Tuning a nanobody against MacB

The target is the macrolide export ATP-binding/permease protein MacB.

Target sequence: MSVADAYRSQDSSDNVAGTRPNATSIRNLQKHYVLKSETVKALRGVSFDVPEGDYVAIMGPSGSGKSTLLNLLGCLDKPTSGSLLLGNDDIAMMTDDQLAEIRSERIGFVFQSYNLIQQLTVVENIQVPLFYQGKLGGKEYQRAVTLASRVGLGDRLDHRPTQLSGGQQQRVAIARSLVNDPYFVLADEPTGNLDSVTTEEILSLFDELNAEGRTIILVTHEDEVAERAKRVVRLKDGLLHTDTLNDPARREAAKKRQALHAAEIAAQE

Starting nanobody, numbered straight along the chain: QVQLVETGGGLVQPGGSLRLSCTASGFTSSTSIRTWYRQAPGKQRELVAVIITAIGLTNYTDSVRGRFTISRDNTKNMVYLQMNSLKPEDTAVYYCNVSYSDSWGQGTQVTVSS

Folding the sequences together gives this model.
């Protein structure tokens, strides 16, 4: 059953028991870039919802619109038309200052290249979003410490990125993405620089965070990464091509297969 | 152990200026976060300014933004608070801190009175 069918069955006006509010809701989302002699229609009307607690992989070939969709979800750009709700706020109606504010407060970014500040420690890197929000107290510091421990770096709080593996750097970035309690984590190719063993570690962390109720949207070209998500949204030519659920048994089989492969590789090292 | 010494307080008229200094010793190099707090009589200690000394990034509570400037001299391991356009409500004992620790110095009294 596609997620579109599940969404349609839950579009009644009553608050049905078990229905989760949407972390983001997208309706007829269009994005056009006007160039010198042509207009590029990067998104041509995309619609889907991401309920709180979902785990969505966005896929598609080059030119499909997935990078454009990532930029819109990240509030790095505005749609040409349609709507994109973050919680109850439509970014299409926002000023640039409002976009910057919601981007910093409500979206947790995870980048392929980590984007850690090399001069700062683990805990300081996690604190940066709080610092920009004016959340400067000891309570906020302790939240950053707790997140560092949650991602397995509680004994490395004073380490700097040059003292960390790529996987450890990505764990810092994941902790940083969570510190403002965002509507969702938005991950752009989060394992693209990682080997299979480290990829499994990072995907297991995402699995755990999602199981705890965190909403995750990731963009990837790797089928193995997409197999871990609760659903896969595929784009083609700026349109939603498919929106497919991964049933729990298939997700568990994918986790076991990938963990076994990672263990086999680790044993050779 | 961390030892913190605040200096530079005094009596000043409204609209005047003072420069506070914080000397910190005995702390590890594990963090670069330095803070100023203040505590008025009968009130809880409140945050005033923060600096991440490794990169010079600063932030302030709204009541002092635009009037106070936190700065550092990393070679001397010192942090300063330049206080301009002082108001009677700025009267307090000012404390510096390292990494939100429970270690406090004696503070330095700032009194703004005509």
């Amino acid at each position: 059953m596609s997620v579109a069918d599940a969404y349609r069955s839950q579009d009644s006006s009553d608050n049905v028991a078990g229905t989760r509010p949407n972390a983001t809701s997208i309706r007829n989302l269009q994005k056009h870039y006007v160039l010198k002699s042509e207009t590029v229609k990067a998104l041509r009307g995309v619609s889907f919802d991401v309920p709180e607690g979902d785990y969505v992989a966005i896929m598609g070939p080059s030119g499909s619109g997935k990078s454009t969709l990532l930029n819109l979800l990240g509030c790095l750009d505005k749609p040409t038309s349609g709507s994109l709700l973050l919680g109850n706020d439509d970014i299409a109606m926002m000023t640039d200052d409002q976009l910057a504010e919601i981007r910093s407060e409500r979206i947790g970014f995870v980048f392929q290249s980590y984007n850690l500040i090399q001069q700062l420690t683990v805990v300081e890197n996690i604190q940066v979003p709080l610092f920009y929000q004016g959340k400067l107290g000891g309570k906020e510091y302790q939240r950053a410490v707790t997140l560092a421990s949650r991602v397995g770096l509680g004994d490395r709080l004073d380490h700097r990125p040059t003292q960390l593996s790529g996987g450890q750097q990505q764990r810092v970035a994941i902790a940083r993405s969570l510190v403002n309690d965002p509507y969702f984590v938005l991950a752009d190719e989060p394992t693209g620089n990682l080997d299979s063993v480290t990829t499994e570690e990072i995907l297991s962390l995402f699995d755990e965070l999602n199981a705890e109720g965190r909403t995750i949207i990731l963009v990837t070209h790797e089928d193995e990464v997409a197999e871990r998500a609760k659903r896969v949204v595929r784009l083609k030519d700026g349109l939603l091509h498919t929106d497919t659920l991964n049933d729990p048994a298939r997700r568990e089989a994918a986790k076991k297969r990938q963990a076994l492969h990672a263990a086999e590789i680790a044993a050779q090292e | 152990q961390v030892q913190l010494v605040e200096t530079g307080g005094g009596l000043v008229q409204p609209g005047g200026s003072l420069r506070l200094s914080c000397t910190a010793s005995g702390f590890t190099s594990s963090t670069s976060i330095r803070t100023w707090y203040r505590q008025a009589p009968g009130k809880q200690r409140e945050l005033v300014a923060v600096i991440i000394t490794a990169i010079g990034l600063t932030n302030y509570t709204d009541s002092v933004r635009g009037r106070f400037t936190i700065s550092r001299d990393n070679t001397k391991n010192m942090v300063y608070l330049q206080m301009n356009s002082l108001k009677p409500e700025d009267t307090a004992v000012y404390y510096c801190n390292v990494s939100y620790s429970d270690s406090w110095g004696q503070g330095t009294q700032v009194t703004v009175s005509s």

All the structures and binding outcomes here were computed, and none was measured.

The first trial made S99F in the nanobody's CDR3, where the serine only grazed target Y141. The variant was predicted to bind far less avidly than its parent, the starting design. No reliable binding pose emerged, perhaps because there was no room for a phenyl ring here.

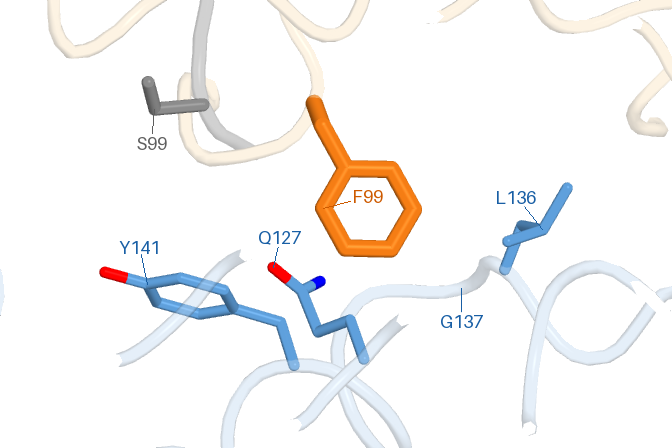
S99F near target Q127, L136, G137 and Y141, with the old side chain gray, the new one orange and target residues blue. Throughout, dashed lines are the polar contacts of just the one model drawn; the text follows the consensus of the predictions, so the two can differ.

Next came S30I in CDR1, where the serine rested against target D158. Versus the parent, this variant was probably the weaker binder in the model. The isoleucine made only glancing contact with target T121, E124 and D158. A greasy side chain may be a poor match for this polar, acidic patch.

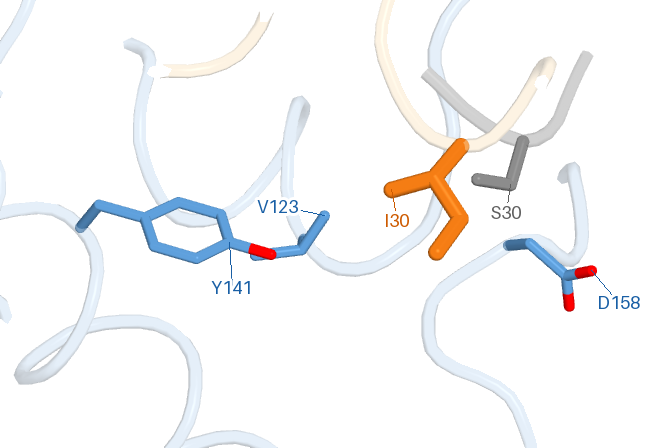
S30I with target V123, Y141 and D158.

S99G removed the side chain that had grazed target Y141. The prediction flagged a possible affinity gain, and the variant became the parent. The glycine had no lasting contact with the target, so contacts did not explain the result. Taken with S99F, it suggested that less bulk suits this position, perhaps by letting the neighboring Y100 settle against the target.

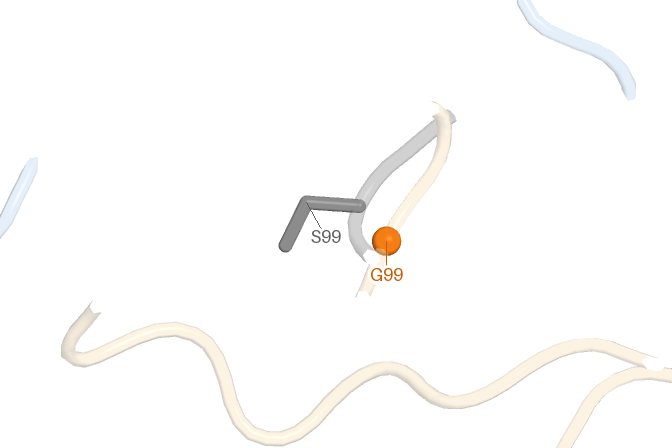
S99G, with no target residue close enough to be drawn.

I33T changed a CDR1 isoleucine that leaned on target E124. The variant was expected to bind about as well as the parent, which was kept. The threonine hydrogen-bonded to E124, including through the backbone. Polar bonds have to pay for the water they displace, which may be why trading packing for them came out even.

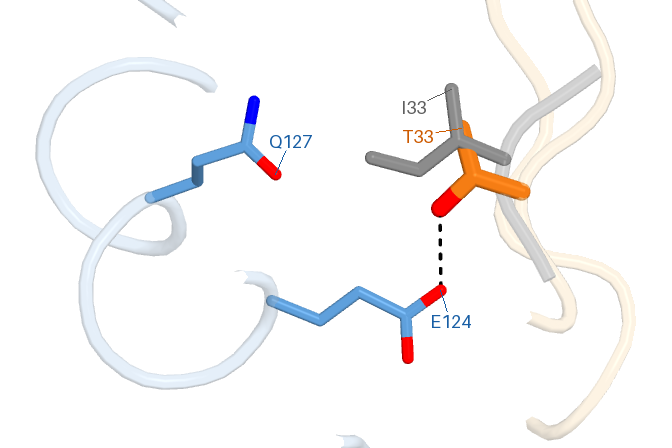
I33T with target E124 and Q127.

In CDR2, I55Y replaced an isoleucine nestled against target loop residues I117, Q119 and L120. Versus the parent, the variant was predicted to be much the weaker binder. The model could not place it with confidence. A long, flat tyrosine may not fit where the compact isoleucine did.

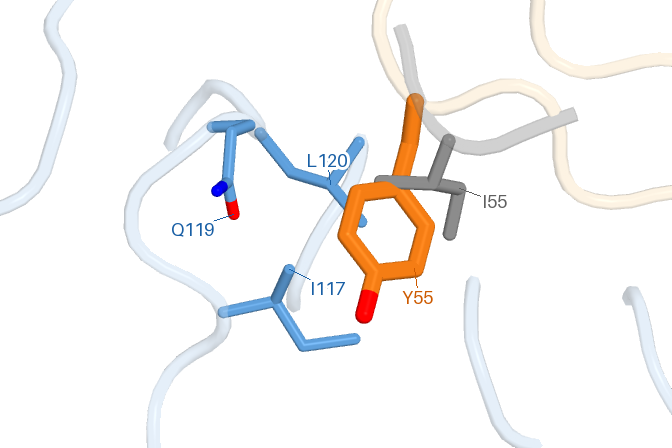
I55Y with target I117, Q119 and L120.

The next trial combined T31S and S32N in CDR1 with I52V in CDR2. T31 and S32 both hydrogen-bonded to target E124 in the parent, and I52 lay against target F131. The model flagged a possible gain in affinity, and this variant became the parent.

S31 now only brushed E124, but N32 kept the side-chain and backbone bonds to it, added a hydrogen bond to the backbone of target Q119, and pressed against target L120 and E124. V52 touched both L120 and F131. Elsewhere on the nanobody, I33 gained contact with F131, while I55 lost its packing with Q119 and N59 its packing with F131. Asparagine's longer reach and ability to both donate and accept hydrogen bonds could have helped, but the credit could not be divided among the three mutations.

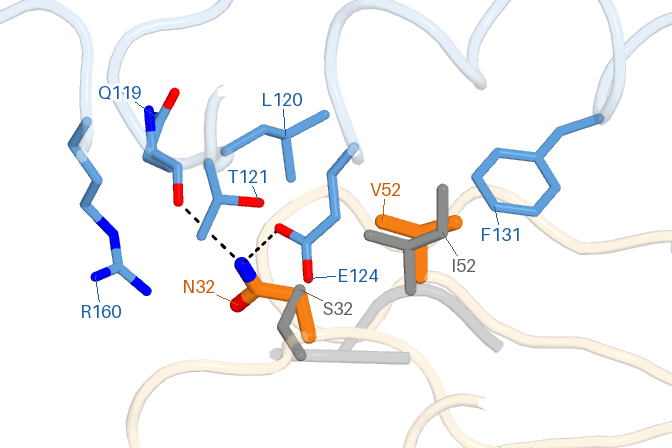
S32N and I52V with target Q119, L120, T121, E124, F131 and R160.

S30D, N32Y and Y100R were then made together. In the parent, S30 had a backbone hydrogen bond to target R160, and N32 linked target Q119 and E124. Y100, in CDR3, hydrogen-bonded to the backbone of target L136 and lay along L136, G137, G138 and Y141. The variant was predicted to bind far less avidly than the parent, and no dependable pose was found. Disturbing two well-connected residues was a plausible cause, though no single mutation could be blamed.

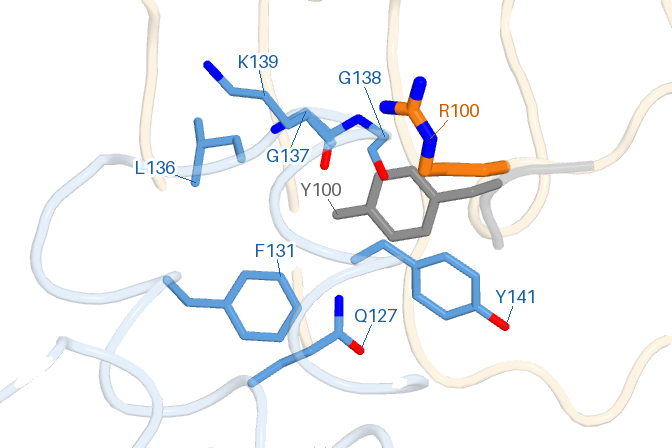
Y100R laid onto the parent's pose, with target Q127, F131, L136, G137, G138, K139 and Y141.

Another trial combined S31F, V50Q and Y100S. S31 had only slight contact with target E124, V50 in CDR2 sat against target F131 and L136, and Y100 lined the target's L136 to Y141 stretch. Versus the parent, the computed result was a far weaker binder. Its placement on the target was uncertain. Putting a polar glutamine on a hydrophobic patch, losing the tyrosine ring or adding bulk at 31 could each have contributed.

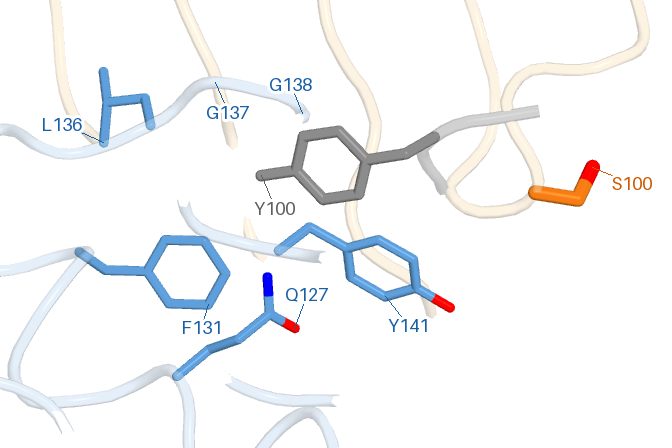
Y100S laid onto the parent's pose, with target Q127, F131, L136, G137, G138 and Y141.

Y100F removed only the hydroxyl from the tyrosine that hydrogen-bonded to the backbone of target L136. The prediction flagged a possible large loss of affinity. The phenylalanine still touched target L136, G137 and Y141, but the hydrogen bond and the contact with G138 were gone. The hydroxyl therefore seemed to matter greatly, probably by fastening the ring to the target loop.

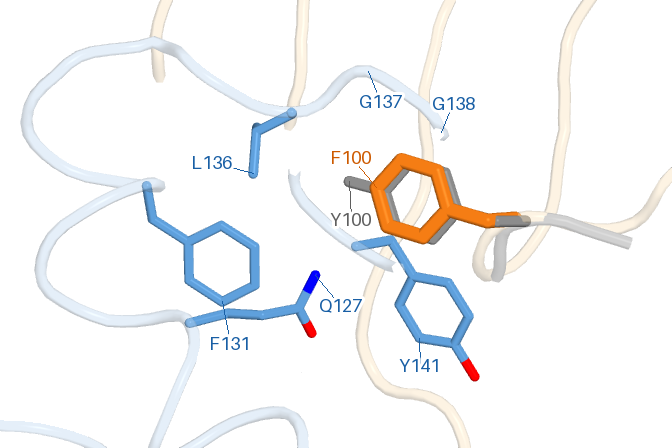
Y100F with target Q127, F131, L136, G137, G138 and Y141.

Y100M put a flexible, nonpolar chain in place of the same tyrosine, with its bond to target L136 and its broad packing. The variant was expected to bind much less avidly than the parent. The methionine reached only target Y141. Nanobody V50 also lost contact with target F131, while nanobody A54 picked up target Q119. As with phenylalanine, hydrophobicity alone appeared to be no substitute for a ring with a hydroxyl.

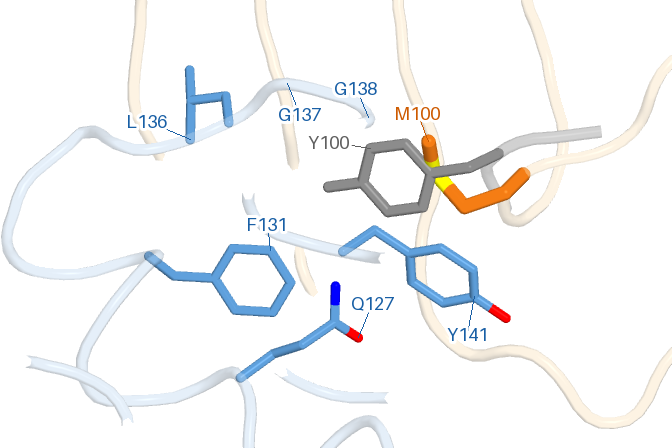
Y100M with target Q127, F131, L136, G137, G138 and Y141.

N32P replaced the asparagine that bonded to target Q119 and E124 and touched target L120. Versus the parent, the variant was probably a far weaker binder, according to the model. It yielded no trustworthy pose. Proline has neither a backbone NH nor a polar side chain, so it likely broke the hydrogen-bond network, and it may have bent CDR1 too.

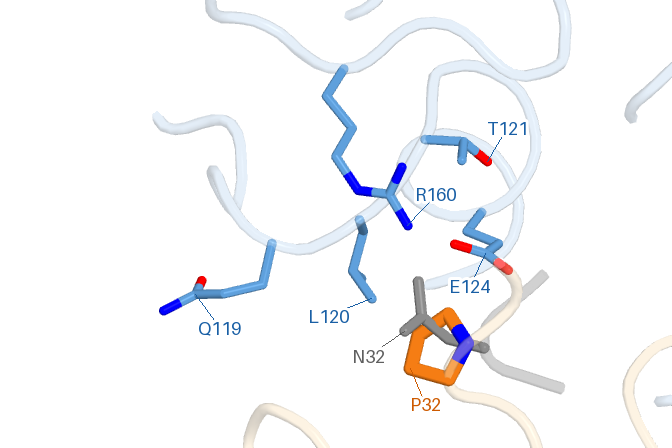
N32P with target Q119, L120, T121, E124 and R160.

The following trial made S30Y, I33W and L57I. S30 had its backbone bond to target R160, I33 touched target E124 and F131, and L57 in CDR2 rested on target F131 and Y132. The model flagged a possible steep drop in affinity.

Y30 lay against target D158 without the R160 bond, W33 added target Q127 to its neighbors, and I57 kept the leucine's partners. Nanobody I55 and N59 regained their packing with target Q119 and F131, respectively. These added contacts did not account for the outcome. The large rings may have strained CDR1, but neither was tested alone.

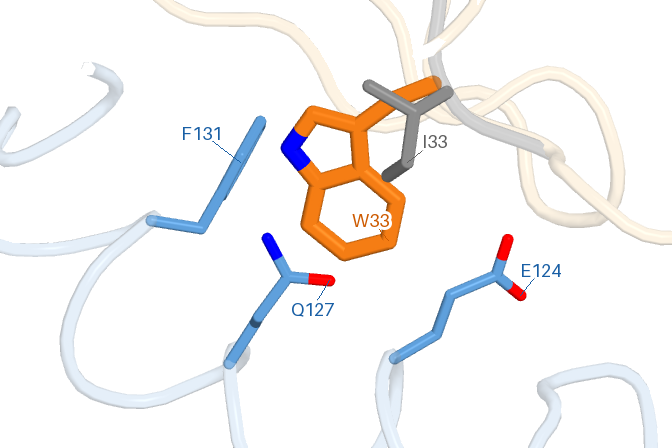
I33W with target E124, Q127 and F131.

I33G stripped away the side chain that touched target E124 and F131. The variant was predicted to bind far less avidly than the parent, and the model did not settle on a convincing pose. Since threonine had been tolerated in an earlier parent, this position may need a modest, branched side chain to fill space and steady the loop.

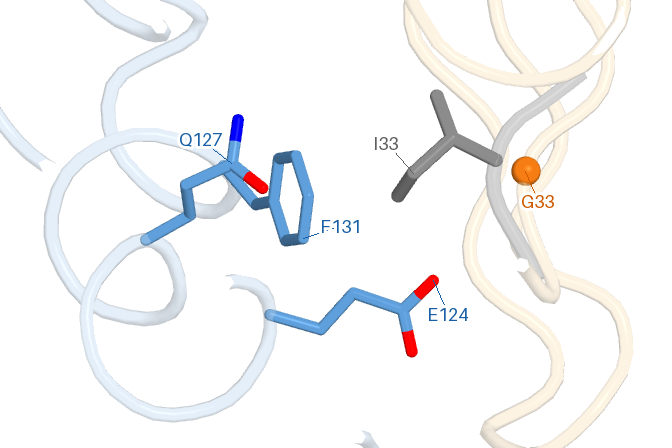
I33G with target E124, Q127 and F131.

S31G, I55L and N59Q went in together. S31 skimmed target E124, I55 sat against target I117 and L120, and N59 in CDR2 hydrogen-bonded to the backbone of target F131 while touching L136. Versus the parent, the variant was expected to be much the weaker binder.

G31 was marginally in contact with target T121 and E124, and L55 kept L120 but traded I117 for Y132. Q59 touched target G134 and L136 without the bond to F131. Nanobody V52 lost target L120, while S30 gained a bond to the backbone of target D158. Even conservative swaps may upset a close fit, and glutamine could be too long for the F131 bond, though the mutations' effects could not be separated.

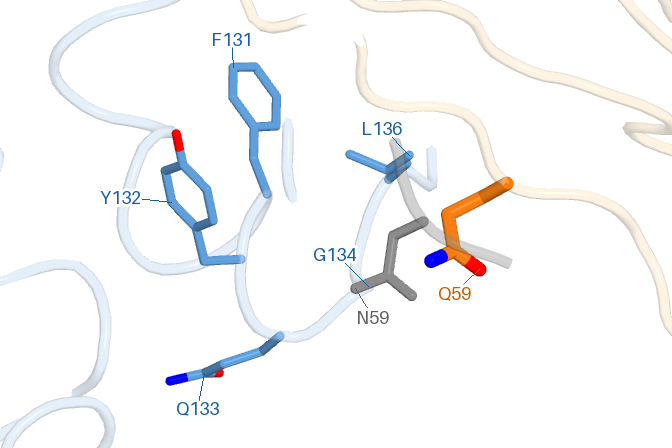
N59Q with target F131, Y132, Q133, G134 and L136.

I55Q, N59G and Y100N changed the isoleucine beside target I117 and L120, along with the residues that bonded to the backbones of target F131 and L136. The prediction flagged a possible large affinity loss, with no credible pose. The combination probably gave up too much hydrophobic packing and hydrogen bonding at once.

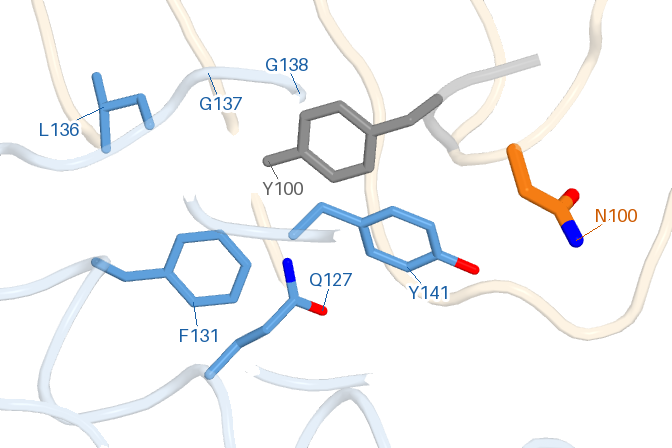
Y100N laid onto the parent's pose, with target Q127, F131, L136, G137, G138 and Y141.

The best design overall carried T31S, S32N, I52V and S99G. It had a confidently modelled interface and was predicted to bind far better than the start.

Final nanobody: QVQLVETGGGLVQPGGSLRLSCTASGFTSSSNIRTWYRQAPGKQRELVAVIVTAIGLTNYTDSVRGRFTISRDNTKNMVYLQMNSLKPEDTAVYYCNVGYSDSWGQGTQVTVSS

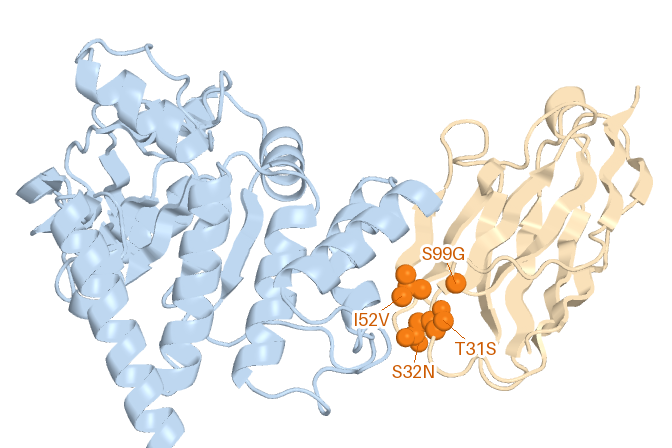
The final complex, with the target pale blue, the nanobody pale orange and the side chains that differ from the start as orange spheres.

For this site on MacB, the predictions favor a hydrophobic center held in place by well-positioned hydrogen bonds. Aliphatic side chains at nanobody L47, V50, V52, I55 and L57 cover target I117, L120, F131, Y132 and L136. Around them, N32 bonds to target E124 and the Q119 backbone, N59 to the F131 backbone, and Y100 to the L136 backbone. The case for tyrosine at 100 is the clearest, while the support for N32, V52 and N59 comes partly or wholly from combined mutations.

The predictions also favor glycine at nanobody position 99, serine over isoleucine at 30, and a medium, branched residue such as isoleucine or threonine at 33. They argue against aromatic bulk at 55 or 99, proline at 32, glycine at 33, and giving up the tyrosine at 100, even for phenylalanine.